Client: A phenylalanine on a loop stands out at this site on the target, an HD/PDEase domain-containing protein from the Parcubacteria group. I have a 91-residue minibinder that sits against it.

The target sequence is: MNRKEFFDKINGFVSVEDNKKISQAYWLAKEVHREQKRDGGERYFEHCRRVALFLIEHGSTNADEIITALLHDCVEDGFVPDDLLEKLFGATVSGAVETLSKITRIFDEATGAVKEKKKKNLDDYFRKIFESAVFIRRVKLADRLDNLRSMDIWPEKRKQKYLLETEKYILPIALATDMRFYNELLVE

The starting binder is: MTKEEVGKKVLEIIEKYKEPLDANPDNLKADEEELEDIKKLVLEIAGGKELTEFEFDQALALLQISIFFFRHNGNVEEGKKYYKMAWDLLN

Modelled complex:
């Protein structure tokens, strides 16, 4: 999939203003993830784009949801400075990306640059997602589904851990959030 | 190198890859070559100092964000802010 194909899917379903914000998120995510590749060698941005596209195909016209999907790994896997996401996309998106990240950042107070990354407690992480807004939960479900569909090349121990994690934390969220996601997760 | 010299290098990198990336934003060869030029710039800013992986990755990300602002957002002052942050981080 390329940029034109992605935006062809959303044209006519979002406002001109929202399209501009989504385009900015698209370019930011692509730039930030340029160095990064997944285990199968695909660019990490491809995953982010697929998650966003999945939500669009499942009826999303919510710009915050689409933007959050594009940017959801920027905090965890990237080095996005403090305030950048809030300044560009607002507190709703910035807070959603923070919630979806398995790490917490500590910033240099004078510069806003990332000083340190700390892992979150896994139970607390999923509990906060379960308690979050619907669009945040939908992004997490789409993210999980894309990873499940991409895991064939993973070591067996990693696959088994991921499947157990999905059963324990993701299926309850899916059941409470969106039956289409729940049914698709059961097939995987 | 100075903050002004970093800015000149950032703009030179953007200009070097403008034509191929304008023609095809999904041009993997141009995209990867630009990334290597940005990585070289990180090392030039460091002036031969050895960098941890964290320092290198942080500086690289700041330069990539600077390029985002110049190429896709248009806010020149934000673009300047982020390459200056990369300089401050390494110096």
């Amino acid at each position: 999939m390329n940029r034109k194909e992605f935006f062809d899917k959303i044209n006519g379903f979002v406002s001109v203003e929202d399209n501009k914000k989504i385009s900015q998120a698209y370019w930011l995510a692509k730039e930030v993830h340029r160095e990064q590749k997944r285990d199968g060698g695909e660019r990490y941005f491809e995953h982010c784009r697929r998650v966003a596209l999945f939500l669009i195909e499942h009826g999303s016209t919510n710009a915050d949801e689409i933007i959050t999907a594009l940017l959801h790994d920027c905090v965890e896997d990237g080095f996005v400075p403090d305030d950048l996401l809030e300044k560009l996309f607002g507190a709703t998106v910035s807070g959603a990306v923070e919630t979806l990240s398995k790490i917490t950042r500590i910033f240099d107070e004078a510069t806003g640059a990332v000083k340190e990354k700390k892992k979150k407690n896994l139970d607390d992480y999923f509990r906060k997602i379960f308690e979050s807004a619907v669009f945040i939960r939908r992004v997490k479900l789409a993210d999980r589904l894309d990873n499940l569909r991409s895991m064939d090349i993973w070591p067996e121990k990693r696959k088994q851990k991921y499947l157990l994690e999905t059963e324990k934390y993701i299926l309850p969220i899916a059941l409470a959030t969106d039956m289409r996601f729940y049914n698709e997760l059961l097939v995987e | 190198m100075t903050k002004e010299e970093v800015g000149k290098k950032v703009l030179e990198i953007i200009e070097k890859y403008k034509e191929p990336l304008d023609a095809n934003p999904d041009n993997l060869k141009a995209d990867e070559e630009e990334l290597e030029d940005i990585k070289k710039l990180v090392l030039e800013i460091a002036g031969g100092k050895e960098l941890t992986e964290f320092e290198f990755d942080q500086a690289l990300a700041l330069l990539q964000i600077s390029i985002f602002f110049f190429r896709h957002n248009g806010n020149v002052e934000e673009g300047k802010k982020y390459y200056k942050m990369a300089w401050d981080l390494l110096n």

Consultant: That is target F79, and the binder's third helix lies across it. Every structure here is generated by a model, and every effect on binding is predicted from those structures rather than measured.

Client: The first trial makes D57K and A61Q in that helix, where both old residues rest on target F79. How would you characterise the effect?

Consultant: Favourable: predicted binding improves, and this becomes the working design. K57 stays on F79, while Q61 hydrogen-bonds to the target backbone at V32, F79 and V80. Glutamine's amide offers bonds that alanine's methyl cannot, a plausible reason, though the two swaps are not separated.

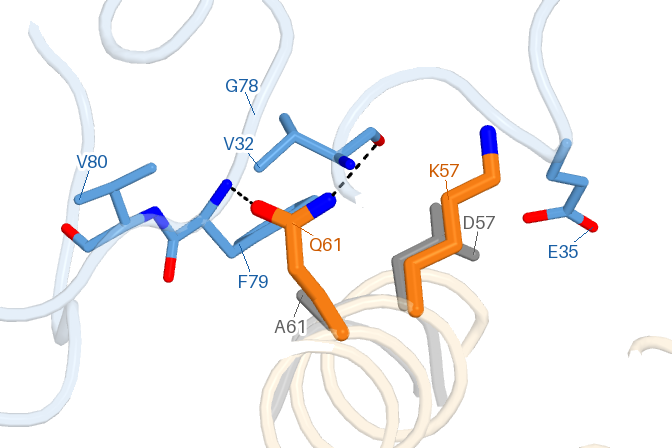
A61Q and D57K near target V32, F79 and V80, with old side chains gray, new ones orange and target residues blue. Dashes in these pictures mark polar contacts in a single prediction; the text goes by what most predictions agree on, which may be fewer bonds.

Client: Binder L35, in helix 2, touches target R34 and E35, and binder Q64 hydrogen-bonds to the backbone of target E31. Do L35F and Q64A make the binder stickier?

Consultant: No, about equally sticky in the prediction, so neither is kept. F35 has the same neighbours, and A64 touches E31 without the bond. That bond may be worth little, or the swaps may offset each other.

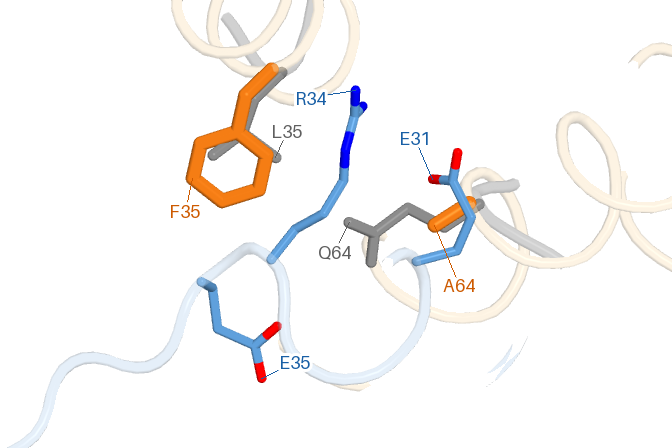
L35F and Q64A beside target E31, R34 and E35.

Client: Binder Q58 lies against target F79 and V114, bonding to the V114 backbone. Tell me plainly whether Q58N helps or harms.

Consultant: It helps predicted binding and joins the working design. N58 keeps the F79 contact and the backbone bond with a side chain one carbon shorter. The shorter amide probably fits the gap better, with less flexibility to lose on binding.

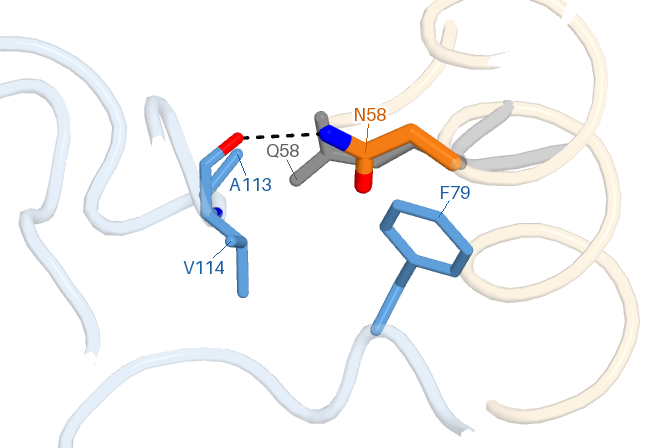
Q58N beside target F79, A113 and V114.

Client: P25, in a binder loop, rests on target W27, and its backbone bonds to target K30. Binder E34 forms a salt bridge with target R34. True or false: P25I with E34P strengthens binding.

Consultant: False; computed binding gets weaker, and both are dropped. I25 only grazes target N2, and P34 has no lasting contact. The lost contacts could explain it, and proline may also disturb helix 2.

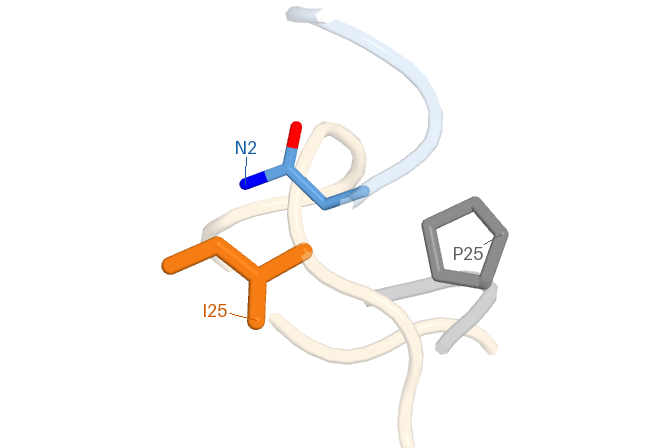
P25I near target N2, with the old binder laid onto the new pose.

Client: Binder N58 bonds to target V114. Binder H72 leans on target W27, with its backbone bonded to target Q24. Is N58W with H72I a neutral change?

Consultant: No, it's predicted to be very detrimental, and is not kept. W58 spreads over target F79, V80, P81, A113 and V114, and I72 still meets W27, but both hydrogen bonds go. Binder Q61 also loses its bond to target V32, suggesting that tryptophan crowds this region.

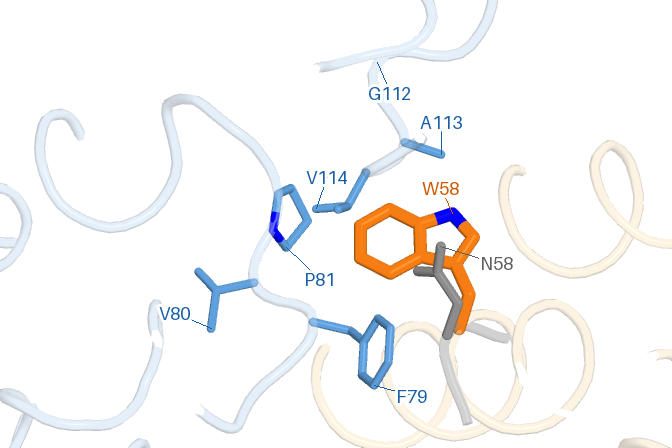
N58W among target F79, V80, P81, A113 and V114.

Client: Take L35W, by target R34 and E35, together with K81Q, Y82F and L89W in helix 4. Binder K81 is near the like charge of target K87, Y82 touches target P81 and L84, and L89 has no steady partner. What is the effect?

Consultant: Strongly unfavourable: modelled binding suffers, and the working design stands. W35 and F82 keep their neighbours, Q81 has none, and W89 reaches target A113 and K115. Binder K39 loses its salt bridge to target E35. Two added tryptophans may be hard to accommodate, but no single swap can be blamed.

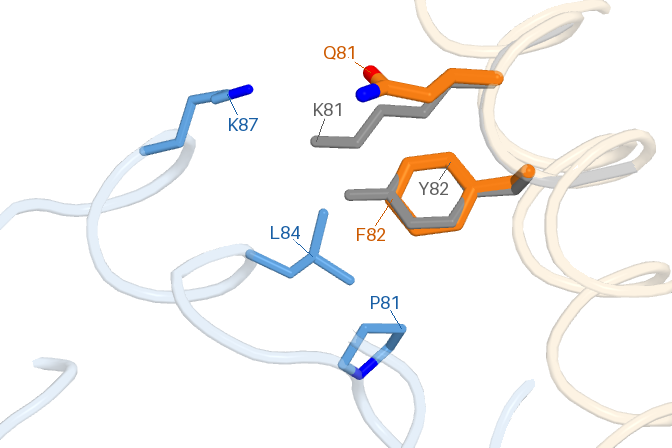
Y82F and K81Q beside target P81, L84 and K87.

Client: Do N58T, L60K, H72F and N73H make it stickier? Binder N58 bonds to target V114, L60 brushes target E35, and H72 and N73 both bond to target Q24.

Consultant: No, it is expected to be less sticky, so all are dropped. K60 gains a salt bridge with E35, but the other three positions lose their hydrogen bonds while keeping some packing. The new charge pair apparently cannot make up for that.

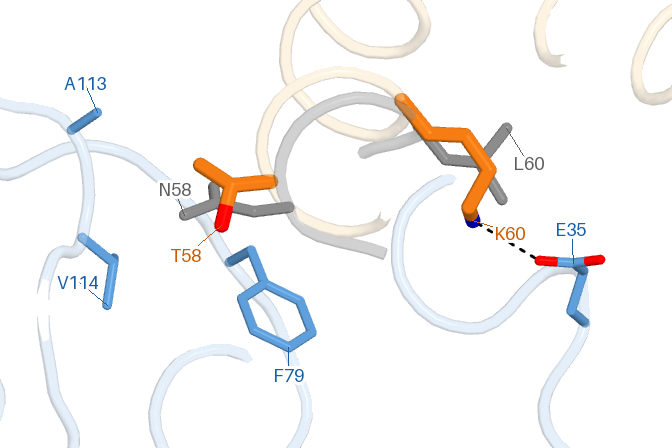
N58T and L60K near target E35, F79 and V114.

Client: Binder I65 sits on target P81 and L84, and binder H72 on target W27. Does I65W with H72S help or harm?

Consultant: It harms predicted binding greatly and is set aside. W65 adds contacts with target L28, E31 and V32 and bonds to the F79 backbone, while S72 lets go of the target. Either excess bulk at 65 or the loss of histidine's contacts could be responsible.

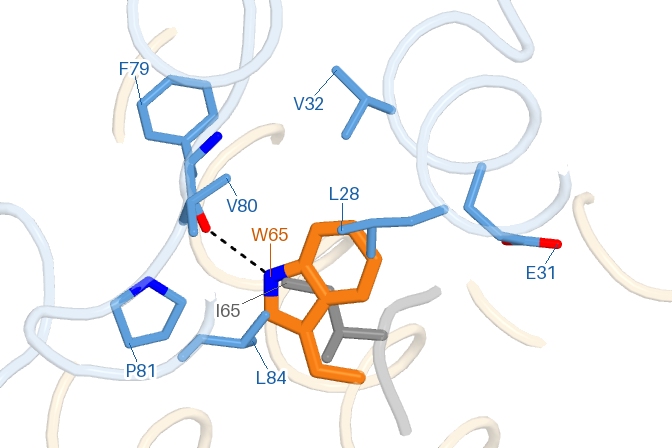
I65W among target L28, E31, V32, F79, P81 and L84.

Client: True or false: L28E, L62F, Q64E and F68Y together strengthen binding. Binder L28 touches target R43, L62 touches target P81, and Q64 bonds to target E31. Binder F68 lies on the target's Q24, W27, L28 and L88.

Consultant: True, predicted binding improves, and all four enter the working design. Y68 keeps the ring's packing and adds a hydrogen bond to Q24, while F62 extends to target A113. E28 stays on R43, though near the negative charge of target E46, and E64 loses its bond. The gains at 62 and 68 are plausible reasons, but neither is isolated.

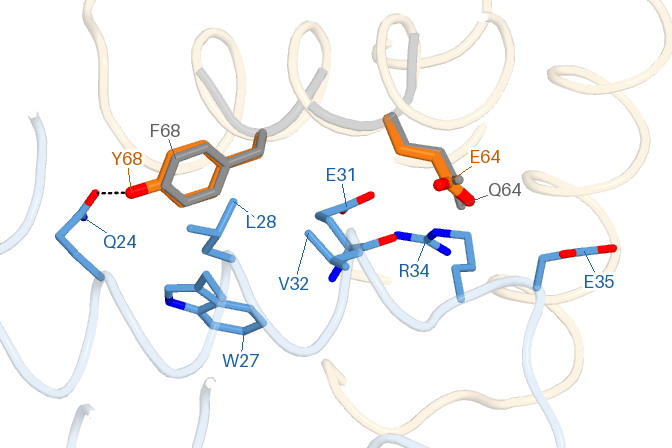
F68Y and Q64E near target Q24, W27, L28, E31 and R34.

Client: Binder E28 now lies against target R43 and close to target E46. Is E28G neutral?

Consultant: No, it's computed to be detrimental, so glutamate stays. G28 has no stable contact. Losing the R43 contact, along with glycine's tendency to loosen a helix, probably outweighs any relief from repulsion.

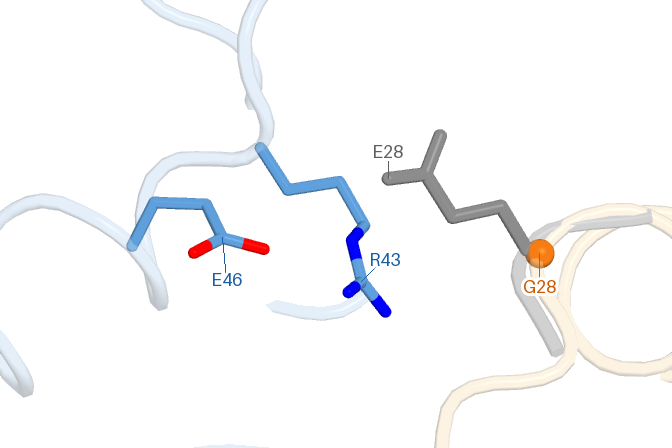
E28G beside target R43 and E46.

Client: Characterise D26W, E34Y, K39R and F54D. Binder D26 bonds to the backbone of target R3 and pairs with target R49. Binder E34 pairs with target R34, K39 skims target E35, and F54 covers target F79 and V114 through K117.

Consultant: Very unfavourable: predicted binding suffers badly, and none is kept. Y34 bonds to target E31 and R39 pairs with E35, but W26 merely rests on target M1 and N2, and D54 hardly reaches F79 and K115. Losing both the loop's polar anchor and a broad aromatic contact likely dominates.

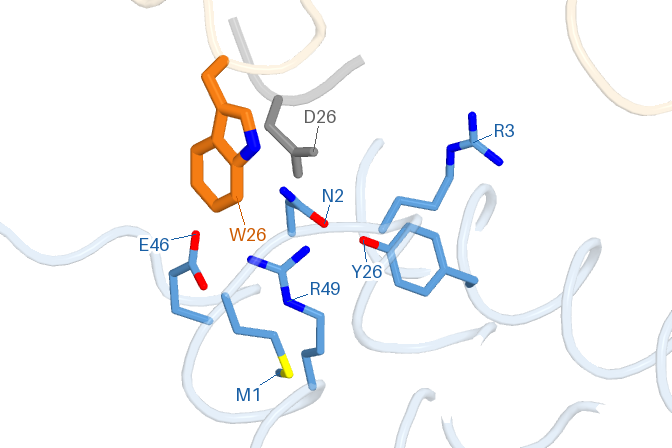
D26W near target M1, N2, R3 and R49.

Client: Besides pairing with target R34, binder E34 is close to the like charge of target E31. Does E34R make the binder stickier?

Consultant: No, about equally sticky as modelled, so E34 stays. The new arginine pairs with target E31 and sits near the positive charge of target R34. Either charge meets one attraction and one repulsion, which may explain the tie.

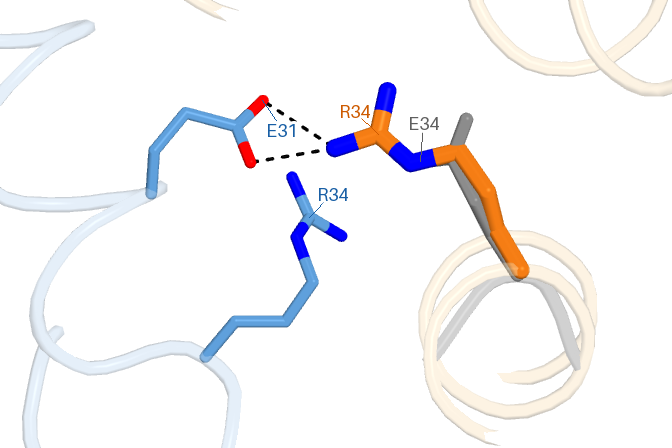
Binder swap E34R beside target E31 and R34.

Client: Binder L89 now touches target T111 and A113, and binder E34 still has its salt bridge. Plainly, does E34W with L89Q help or harm?

Consultant: It harms, by the prediction, and the working design is unchanged. W34 lies on target R34 without a salt bridge, and Q89 keeps leucine's neighbours. The cost could come from removing the charge at 34 or from making 89 polar.

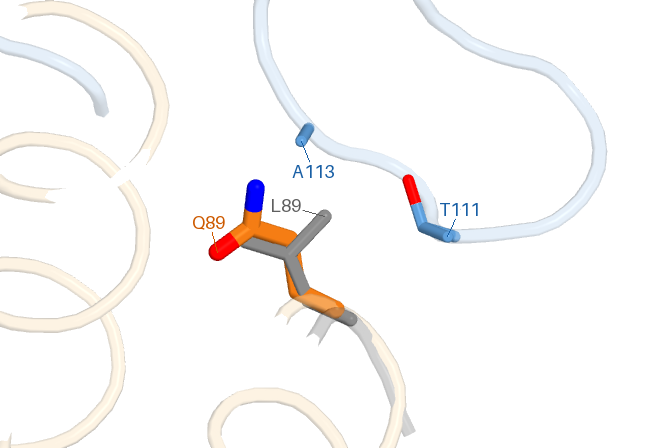
L89Q beside target T111 and A113.

Client: Binder N58 nestles among target F79, A113 and V114, with its bond to the V114 backbone. True or false: N58Y alone strengthens binding.

Consultant: False; predicted binding gets much weaker, and asparagine stays. Y58 touches the same residues but lacks the bond here. This time the cost traces to position 58, probably because the ring is too large for a space that suits a small amide.

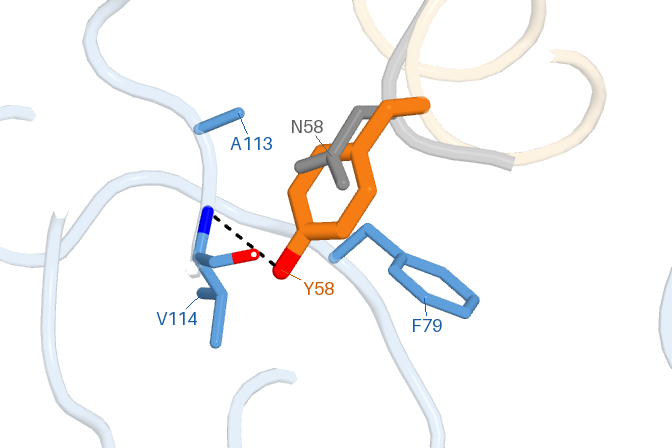
N58Y beside target F79, A113 and V114.

Client: Binder K3, in helix 1, has no steady target contact, and binder E64 only grazes target E31, V32, R34 and E35. Is K3Q with E64Q neutral?

Consultant: Yes, neutral in the prediction, and not carried forward. Q3 also has no partner, while Q64 regains the bond to the E31 backbone and binder R71 loses its salt bridge to E31. As with Q64A, the bond from position 64 seems to bring little net benefit.

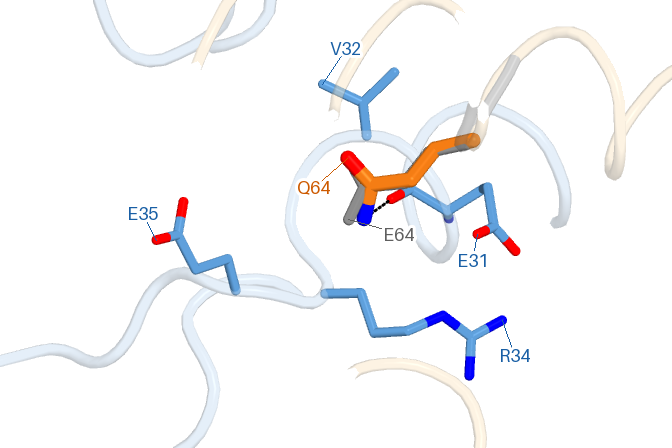
E64Q near target E31, V32, R34 and E35.

Client: Binder Q61 bonds to the target backbone at V32 and F79. What is the effect of Q61K?

Consultant: Unfavourable: computed binding suffers, so glutamine remains. K61 keeps the V32 bond and gains a salt bridge with target E35, but loses the F79 bond. An amide can both donate and accept hydrogen bonds, whereas lysine only donates, which may suit this stretch of backbone less well.

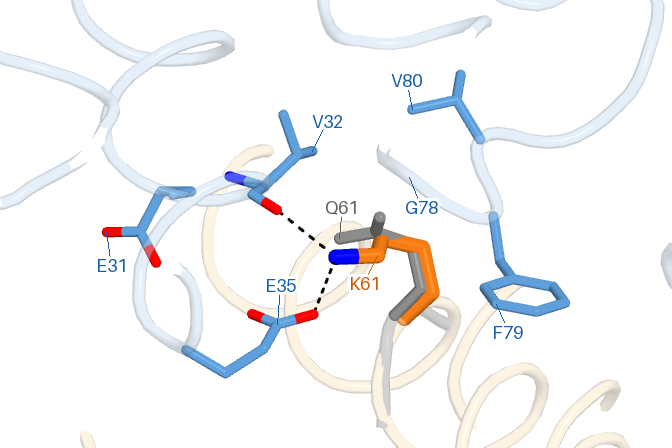
Q61K among target V32, E35, F79 and V80.

Client: Do D26N and N58Y make it stickier? Binder D26 holds target R3 and R49, and binder N58 bonds to target V114.

Consultant: No, far less sticky by prediction, and both are dropped. N26 keeps only a contact with target N2. Y58 does bond to the V114 backbone this time, so tyrosine fares poorly with or without that bond, which again suggests a problem of size. Since N58Y is so costly alone, the share due to D26N is unclear.

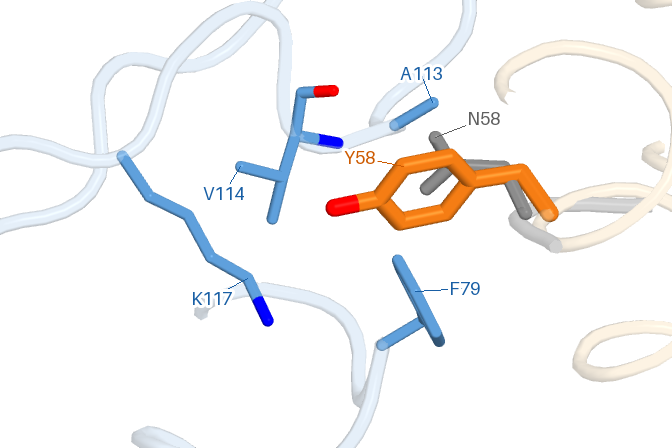
N58Y near target F79, A113, V114 and K117.

Client: Binder I38, in helix 2, just reaches target R34, and binder L89 rests on target T111 and A113. Does I38L with L89E help or harm?

Consultant: It harms expected binding, and neither is kept. L38 loses touch with the target, and E89 trades leucine's packing for a hydrogen bond to T111. Alongside L89Q, this hints that 89 prefers a nonpolar side chain, though neither swap appears alone.

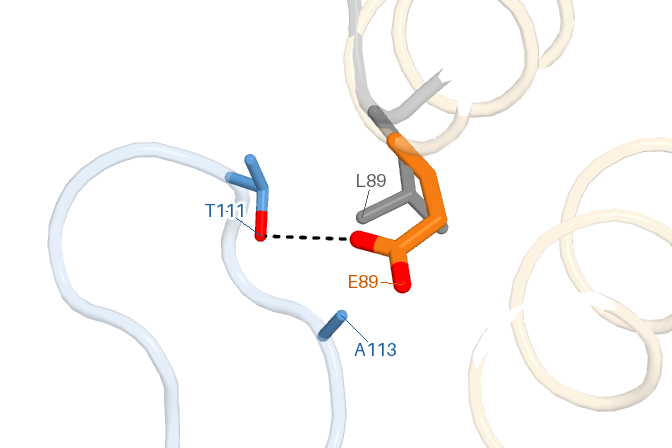
L89E beside target T111 and A113.

Client: Which design ranks best overall?

Consultant: The working design carrying L28E, D57K, Q58N, A61Q, L62F, Q64E and F68Y. Its predicted binding is far better than the start's, and its interface is modelled with confidence.

Its sequence is: MTKEEVGKKVLEIIEKYKEPLDANPDNEKADEEELEDIKKLVLEIAGGKELTEFEFKNALQFLEISIYFFRHNGNVEEGKKYYKMAWDLLN

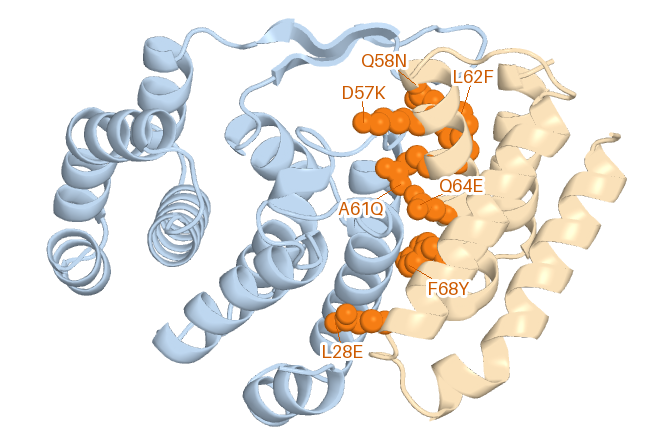
The whole final complex, with the target pale blue, the binder pale orange and side chains that differ from the start as orange spheres.

Client: So what does this target want from a binder?

Consultant: The predictions favor a third helix that surrounds target F79 and bonds to the backbone nearby. The firmest evidence, from single swaps, is for amides: asparagine at binder 58, reaching target V114, and glutamine at 61, bridging target V32 and F79. At binder 28, glutamate against target R43 also does better than glycine.

Grouped swaps give softer support for the rest. They favor aromatic rings at binder 54, 62 and 68, and medium-sized nonpolar side chains at 65 and 89. They also favor keeping binder H72 and N73 by target Q24, and binder P25 and D26 in the loop that meets target W27 and R49. Binder 34 accepts either charge, and 64 appears tolerant.

The predictions argue against an aromatic ring at binder 58 above all, and against lysine at 61. Every design with an added tryptophan ranks lower, although other swaps always accompany it. Extra contacts or a new salt bridge with target E35 are not enough: the predictions favor side chains that fit the available space and preserve the hydrogen bonds to the target backbone around F79.